The binder covers a sheet of strands and the adjoining proline-rich loops on pyridoxamine 5'-phosphate oxidase from Nocardioides. On this surface, leucine, valine and tyrosine side chains lie among threonines, histidines and a few charged groups.

Target sequence: MSIPVEIADLAAALEDFGAGYLLTVSTSAGVKAVTVEPTLEGGTLLVRAPGRGTLANLAAHEAVTVLFPPREPRGHTLLVDGTATACGDTGEDVRVEPTGAVLHRPADHADGPPAPGAGGCGHDCTPVT

The starting design is a helical minibinder of 92 residues: GDDEDDEIEEWIVEIMAIVIYALAKRKAPPSEIYKAAYKIAREMLSDVPPDEIDDYMDRNPDDVFREVYQRLGNDDFEIYFSDDAAALRLAS

In silico complex, binder last:
Amino acid sequence: MSIPVEIADLAAALEDFGAGYLLTVSTSAGVKAVTVEPTLEGGTLLVRAPGRGTLANLAAHEAVTVLFPPREPRGHTLLVDGTATACGDTGEDVRVEPTGAVLHRPADHADGPPAPGAGGCGHDCTPVT
Amino acid sequence: GDDEDDEIEEWIVEIMAIVIYALAKRKAPPSEIYKAAYKIAREMLSDVPPDEIDDYMDRNPDDVFREVYQRLGNDDFEIYFSDDAAALRLAS
């Protein structure tokens, strides 16, 4: 299930997440997925020094995603899509301008507390097929 | 059913699914998508021995792919990966 997050609400959404992954792609060089700790400044995400492979990818293909995994099982993942440009004194940093964001979680589970007895909390006698 | 094993396996599937989805949106090469998803899963489940994650993925490549596809609910994912799905399973 995907819940759209307005860009104006991104700062509040990020409070529930820690480090993320900056995902960059080049059609000729492949995929880079690097752990990042972005900071939100003036509506953009600042990523410090994610590495030369990431910089090479985004120079070829500016469309990127920052993935913030859930901190807990069955928690939401935050996906922030955006356009990336190099910044900083020597071009070693990255600024991502968000173009869209969603909260995504595993399908078919209610948002409320787990129902008592659905999984047999304290009782593990529910048969498996 | 061991509840701890099921929870870890659910985590592996969930992480693999969302990373694969995000990278398919970016038109990543299929052979690179699996590597990146596996890397991220190992980093997120650092408390789980890497051999256990490797053993699960070796044992259940079709089941993991099917769970990934069902969780994403993405017909475009199946179309995008139709020829490469077998290669993705074999490359693991």

All structures and binding outcomes here are computed, not measured. Each variant is made from, and compared with, the best design so far, called the template.

## Variant 1: R26A

Binder R26, in the loop after helix 1, touches target V25 and A63, hydrogen-bonds to T65 and the V64 backbone, and forms a salt bridge with D81. R26A is expected to lower affinity for the target. Alanine only grazes the surface and the binder shifts, probably because a methyl group cannot replace arginine's polar network.

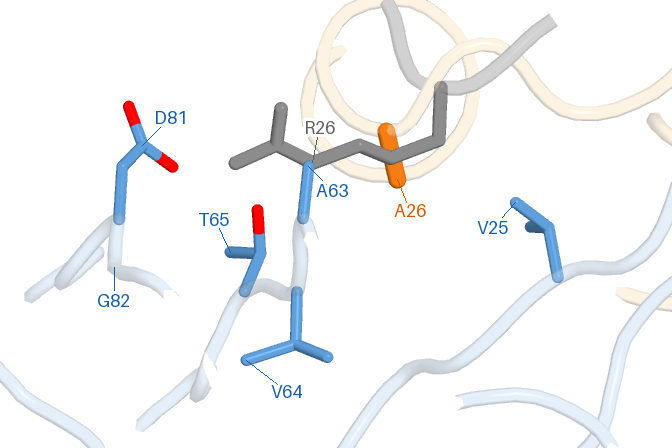
R26A beside target V64, T65 and D81, with the old side chain gray, the new one orange and target residues blue. Throughout, dashed lines are the polar contacts of just the one model drawn; some don't hold up in repeat predictions, and the text doesn't count them.

## Variant 2: P29M, A36K, I40W

Binder P29 has no lasting contact, A36 brushes target V31 and A33, and I40 rests against target Y21 and A33. If these changes are engineered in, the target is predicted to find the binder a far looser partner. No reliable binding arrangement emerges. Larger side chains on helix 2 may crowd the sheet, though no single change can be blamed.

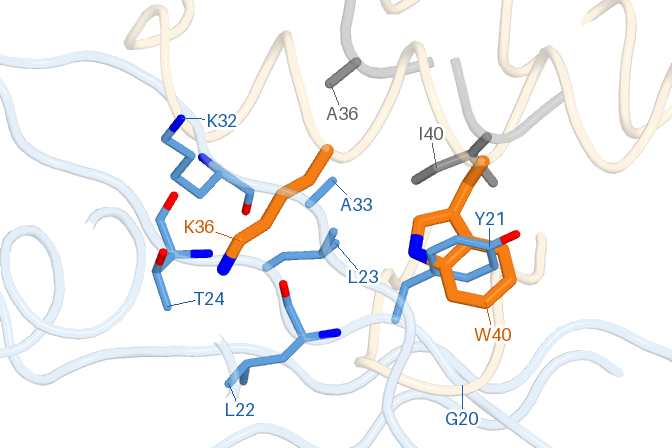
I40W and A36K laid onto the template's pose, near target Y21, L23 and A33.

## Variant 3: L23E

Binder L23, on helix 1, meets the target's own L23 and V31. L23E presumably makes the binder far inferior to the template. The complex can no longer be modelled with confidence, likely because a carboxylate must shed water to enter this hydrophobic patch and finds no partner there.

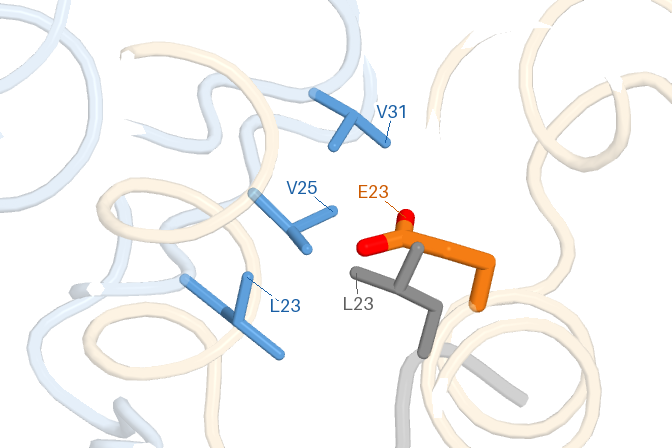
L23E laid onto the template's pose, near target L23, V25 and V31.

## Variant 4: I40K

Binder I40, which lies against target Y21 and A33, now changes alone. In predicted binding, I40K versus the template gives a large advantage to the template. The variant finds no dependable placement, suggesting that lysine's charged, flexible chain is a poor substitute for compact hydrocarbon here.

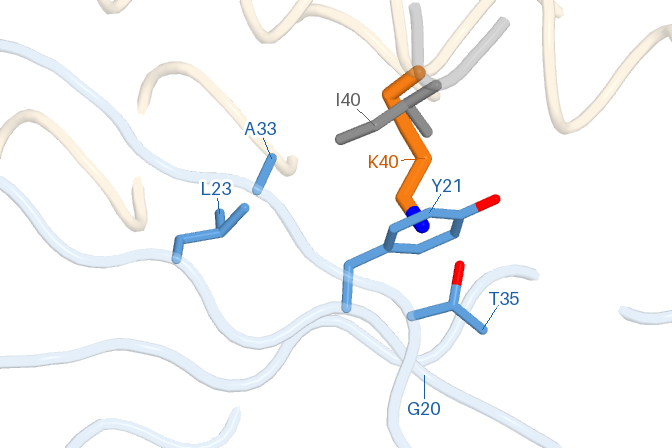
I40K laid onto the template's pose, near target Y21, A33 and T35.

## Variant 5: E14G

Binder E14, on helix 1, leans on target P106. Once E14G is introduced, the modelled interaction strengthens, and this variant becomes the template. Glycine makes no lasting contact, but binder L72 now reaches target P106 and binder P29 meets target A29. Removing the glutamate may let the surfaces settle together, outweighing glycine's usual cost in a helix.

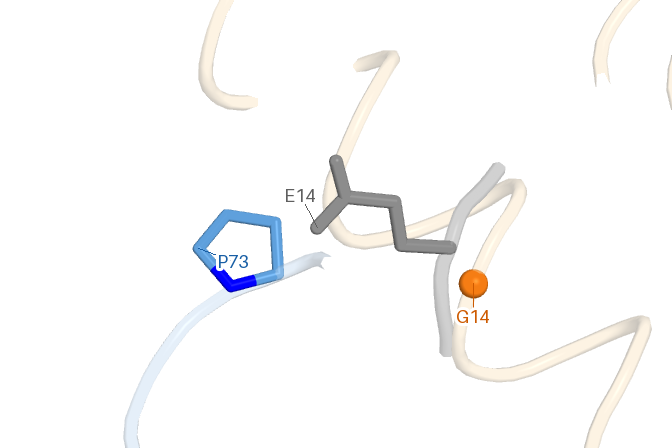
E14G near target P73, with the old binder laid onto the new pose.

## Variant 6: W11Y

Binder W11 spreads across the target loop of P70, R71, E72 and P73. W11Y is predicted to leave the binder holding the target much less tightly. Tyrosine retains only P73, the binder shifts, and binder Y21 and L72 lose their respective contacts with target S2 and P106. The smaller ring seems unable to cover the loop in this template.

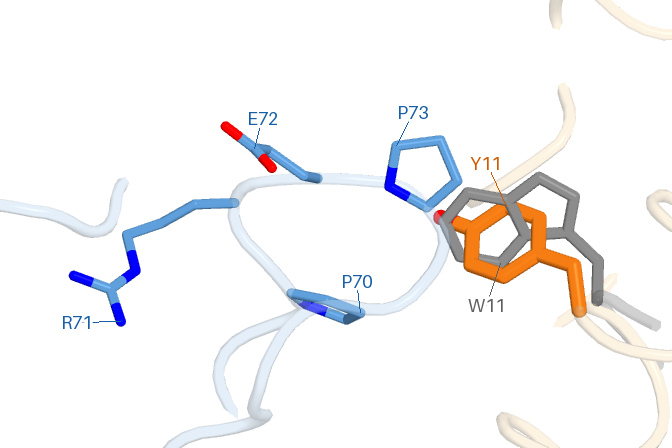
W11Y beside target P70, R71, E72 and P73.

## Variant 7: A91L

Binder A91, on helix 4, makes no sustained contact with the target. A91L is expected to lower affinity. Leucine makes none either, so the contacts do not explain the result.

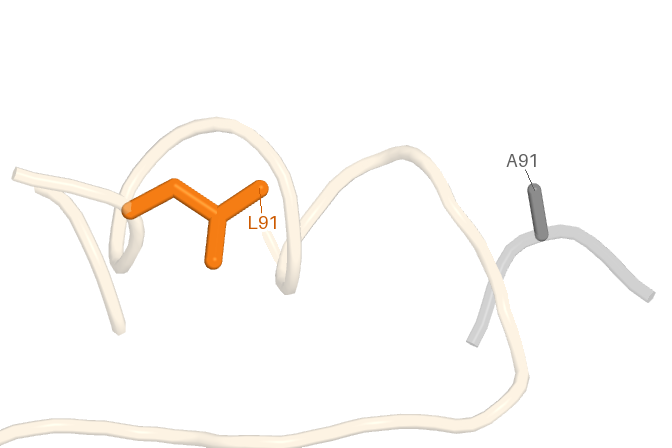
A91L, with the old binder laid onto the new pose and no target residue near enough to draw.

## Variant 8: Y21W, K25P, R26K, Q70M

Binder Y21 hydrogen-bonds to target S2 and touches L79 and H104. Binder K25 and R26 both pair with target D81, while binder Q70 is unengaged. With these changes, the target is predicted to find the binder a looser partner.

In a shifted pose, the tryptophan meets target L79 and V102, and the methionine reaches A107. The new lysine keeps a hydrogen bond to target T65, but both salt bridges to D81 vanish, a plausible cost that the combined changes cannot isolate.

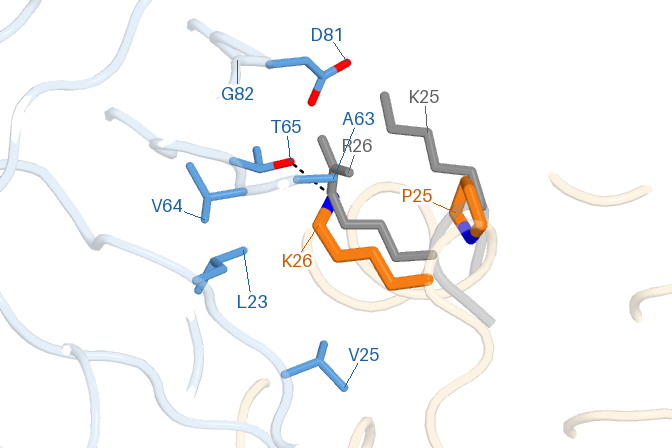
R26K and K25P near target V64, T65 and D81.

## Variant 9: E10T, V19I, R26L

Binder E10 forms a salt bridge with target R74, binder V19 skims target L67, and binder R26 bonds to target V64, T65 and D81. The changes presumably make the binder inferior to the template. Threonine and isoleucine make only glancing contact, while leucine lies against target L23, V25, A63 and V64. Its nonpolar contact apparently fails to repay the lost polar bonds.

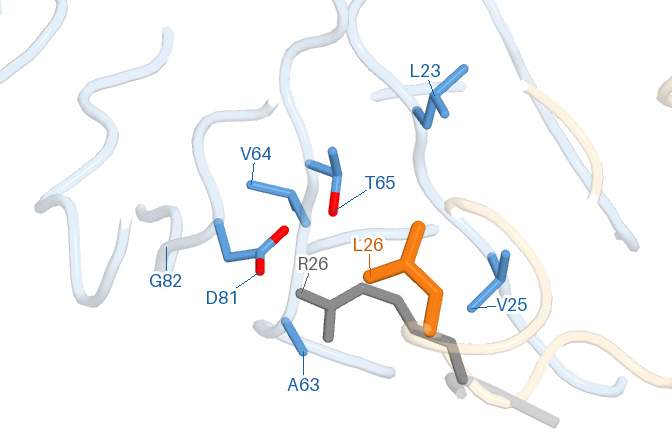
R26L near target L23, V25, T65 and D81.

## Variant 10: D83P

Binder D83, on helix 4, has no regular target partner. For D83P versus the template, the computed binding advantage goes to the template. Proline has no partner either, yet the pose moves. It may disturb the helix, but the contacts offer no clear cause.

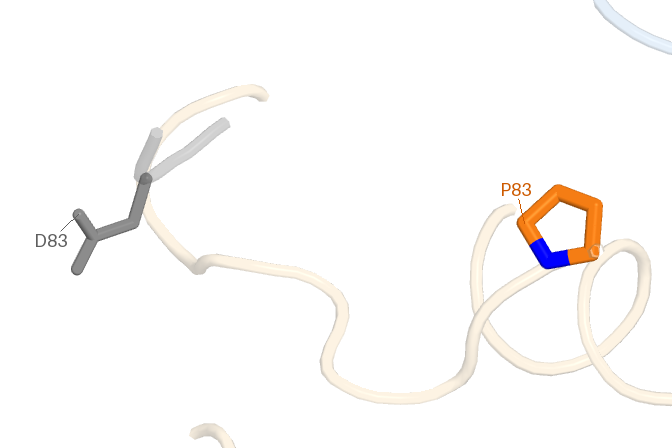
D83P, with the old binder laid onto the new pose and no target residue within drawing range.

## Variant 11: I18S, P29D, P61A, R71E

Binder I18 touches target L67, P70 and T77, and binder P29 touches target A29. On helix 3, P61 is unengaged and R71 lies near the like charge of target R74. Once the changes are introduced, the modelled interaction strengthens greatly, and all four pass into the template.

The binder repositions. Its S18 hydrogen-bonds to target T77 and H104, its D29 makes a backbone-to-backbone bond with target A29, and its E71 bonds to target H104 and the M1 backbone. New polar pairing and relief of charge repulsion may both help, in unknown shares.

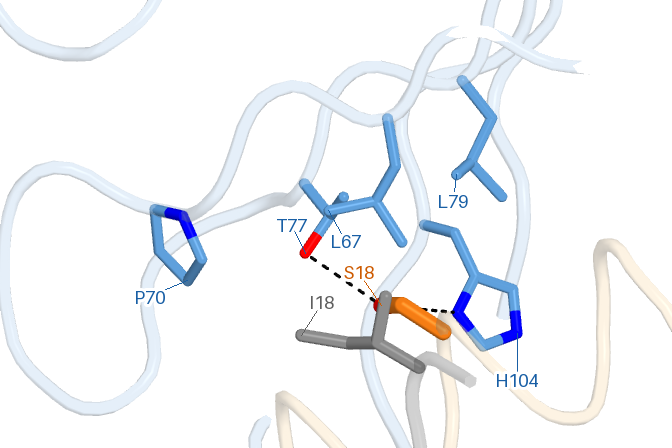
I18S among target L67, T77 and H104.

## Variant 12: E7R, E32A, M44V

Binder E7 contacts target P73, and binder M44 contacts target P69. Binder E32 lies over target G30 and V31, bonding to the latter's backbone. The changes are predicted to leave the binder holding the target more tightly, and this variant becomes the template.

Each new side chain keeps the same neighbors, although alanine gives up the hydrogen bond. Target P70 gains a backbone hydrogen bond from binder W11 and contact with binder I15, so the benefit may come indirectly, from better seating against that loop.

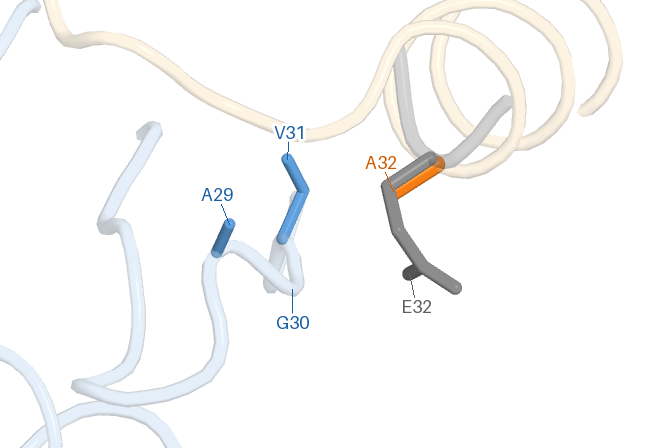
E32A beside target A29, G30 and V31.

## Variant 13: E10Q, K39E, I40E, E43H

Binder E10 pairs with target R74. On helix 2, K39 bonds to the target A33 backbone, I40 touches target Y21 and P69, and E43 bonds to target Y21 and T35. The changes are expected to lower affinity sharply. The salt bridge and the bonds to A33 and T35 disappear, although histidine still bonds to target Y21. A charge at binder position 40 is a likely contributor, given the result for I40K.

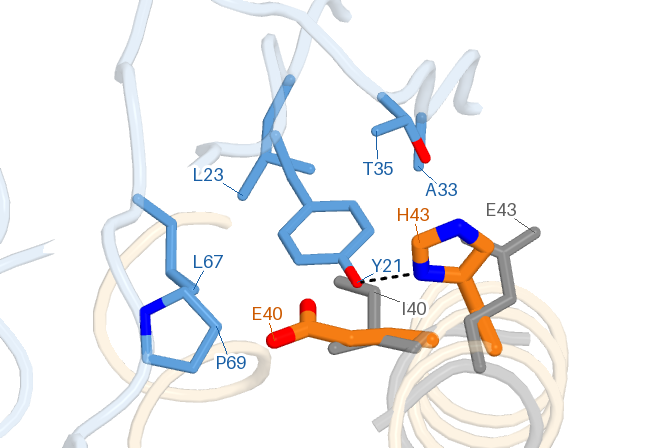
I40E and E43H near target Y21, T35 and P69.

## Variant 14: D2N, V13I, K39S

Binder D2 is unengaged, V13 touches target H109, and K39 bonds to the target A33 backbone. The changes presumably leave binding on par with the template, which is retained. Isoleucine keeps the H109 contact, while the A33 bond and the bond from binder S18 to target H104 are lost. Neither appears essential here.

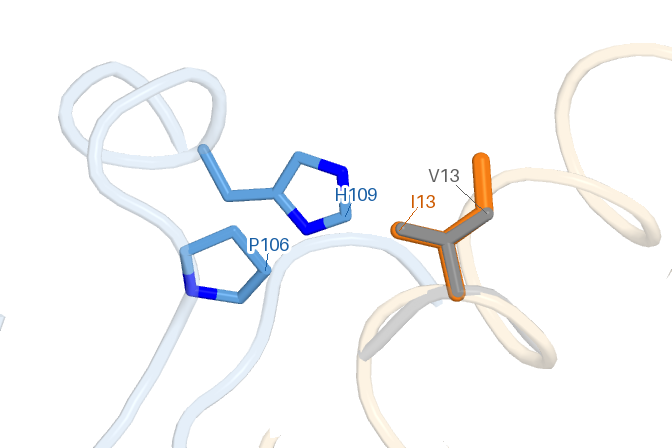
V13I beside target P106 and H109.

## Variant 15: A22L, K25N, E71A

Binder A22 sits against target T65, K25 pairs with target D81, and E71 bonds to target M1 and H104. The predicted binding comparison strongly favors the template. Leucine adds contact with target L23, but binder L23 loses its hold on that residue, and binder positions 25 and 71 disengage. Crowding and lost polar bonds could both contribute.

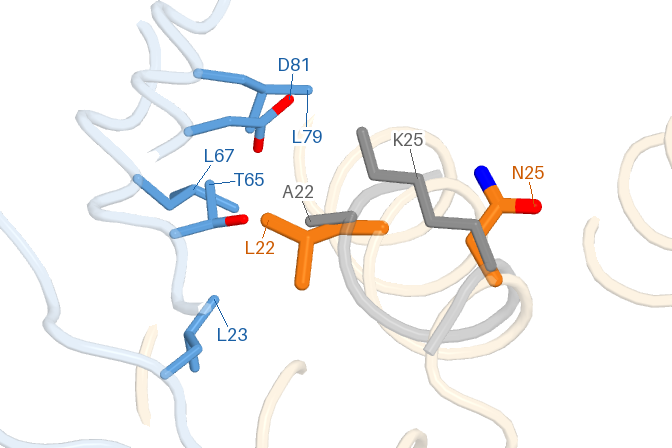
A22L and K25N near target L23, T65 and D81.

## Variant 16: W11Y

In the current template, binder W11 covers target P70 through P73 and bonds to the P70 backbone. Once W11Y is introduced, the modelled interaction persists at about the same strength, and the template keeps tryptophan. Tyrosine bonds to the backbones of target P70 and R71 and touches P70, E72 and P73. The contrast with variant 6 suggests that the intervening changes place its hydroxyl where it can compensate for the smaller ring.

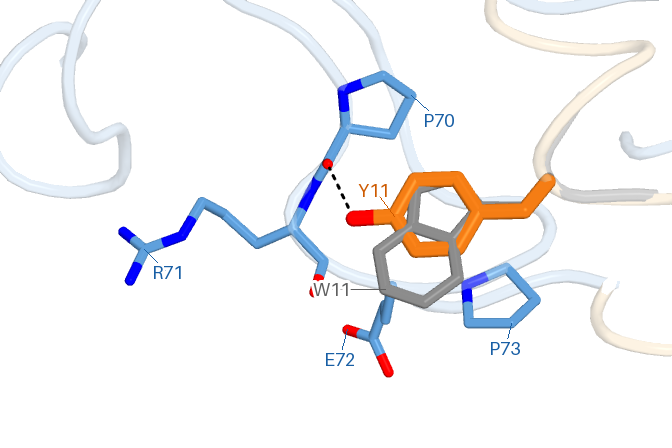
W11Y beside the target loop from P70 to P73.

## What the target wants

The best design is variant 12, which carries E7R, E14G, I18S, P29D, E32A, M44V, P61A and R71E. Its interface is confidently modelled, and its predicted binding is far better than that of the starting design.

Final sequence: GDDEDDRIEEWIVGIMASVIYALAKRKADPSAIYKAAYKIAREVLSDVPPDEIDDYMDRNADDVFREVYQELGNDDFEIYFSDDAAALRLAS

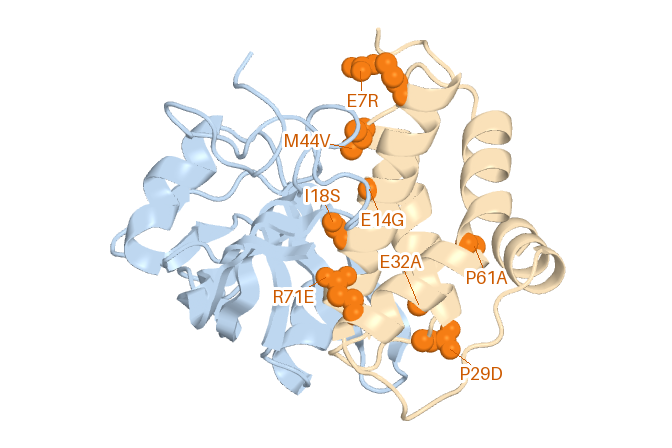
The final complex, with the target pale blue, the binder pale orange and side chains that differ from the start as orange spheres.

The predictions favor nonpolar side chains on the sheet, with binder L23 against target L23 and V31, and binder I40 against target Y21 and P69. Binder position 11 suits an aromatic ring along the proline-rich loop, where tryptophan is more dependable than tyrosine. At binder position 26 they favor arginine, which reaches target V64, T65 and D81 at once, and at position 14 glycine over glutamate.

Evidence from grouped changes also supports keeping binder S18 and E71 near target H104, E10 and K25 opposite complementary charges, E43 beside target Y21 and T35, and a small residue at binder position 22. The predictions argue against charge at binder positions 23 and 40, against trading the polar network of R26 for hydrophobic contact and, less certainly, against added bulk where helix 2 meets the sheet. Even positions outside the interface call for care, since both changes in helix 4 lower predicted affinity.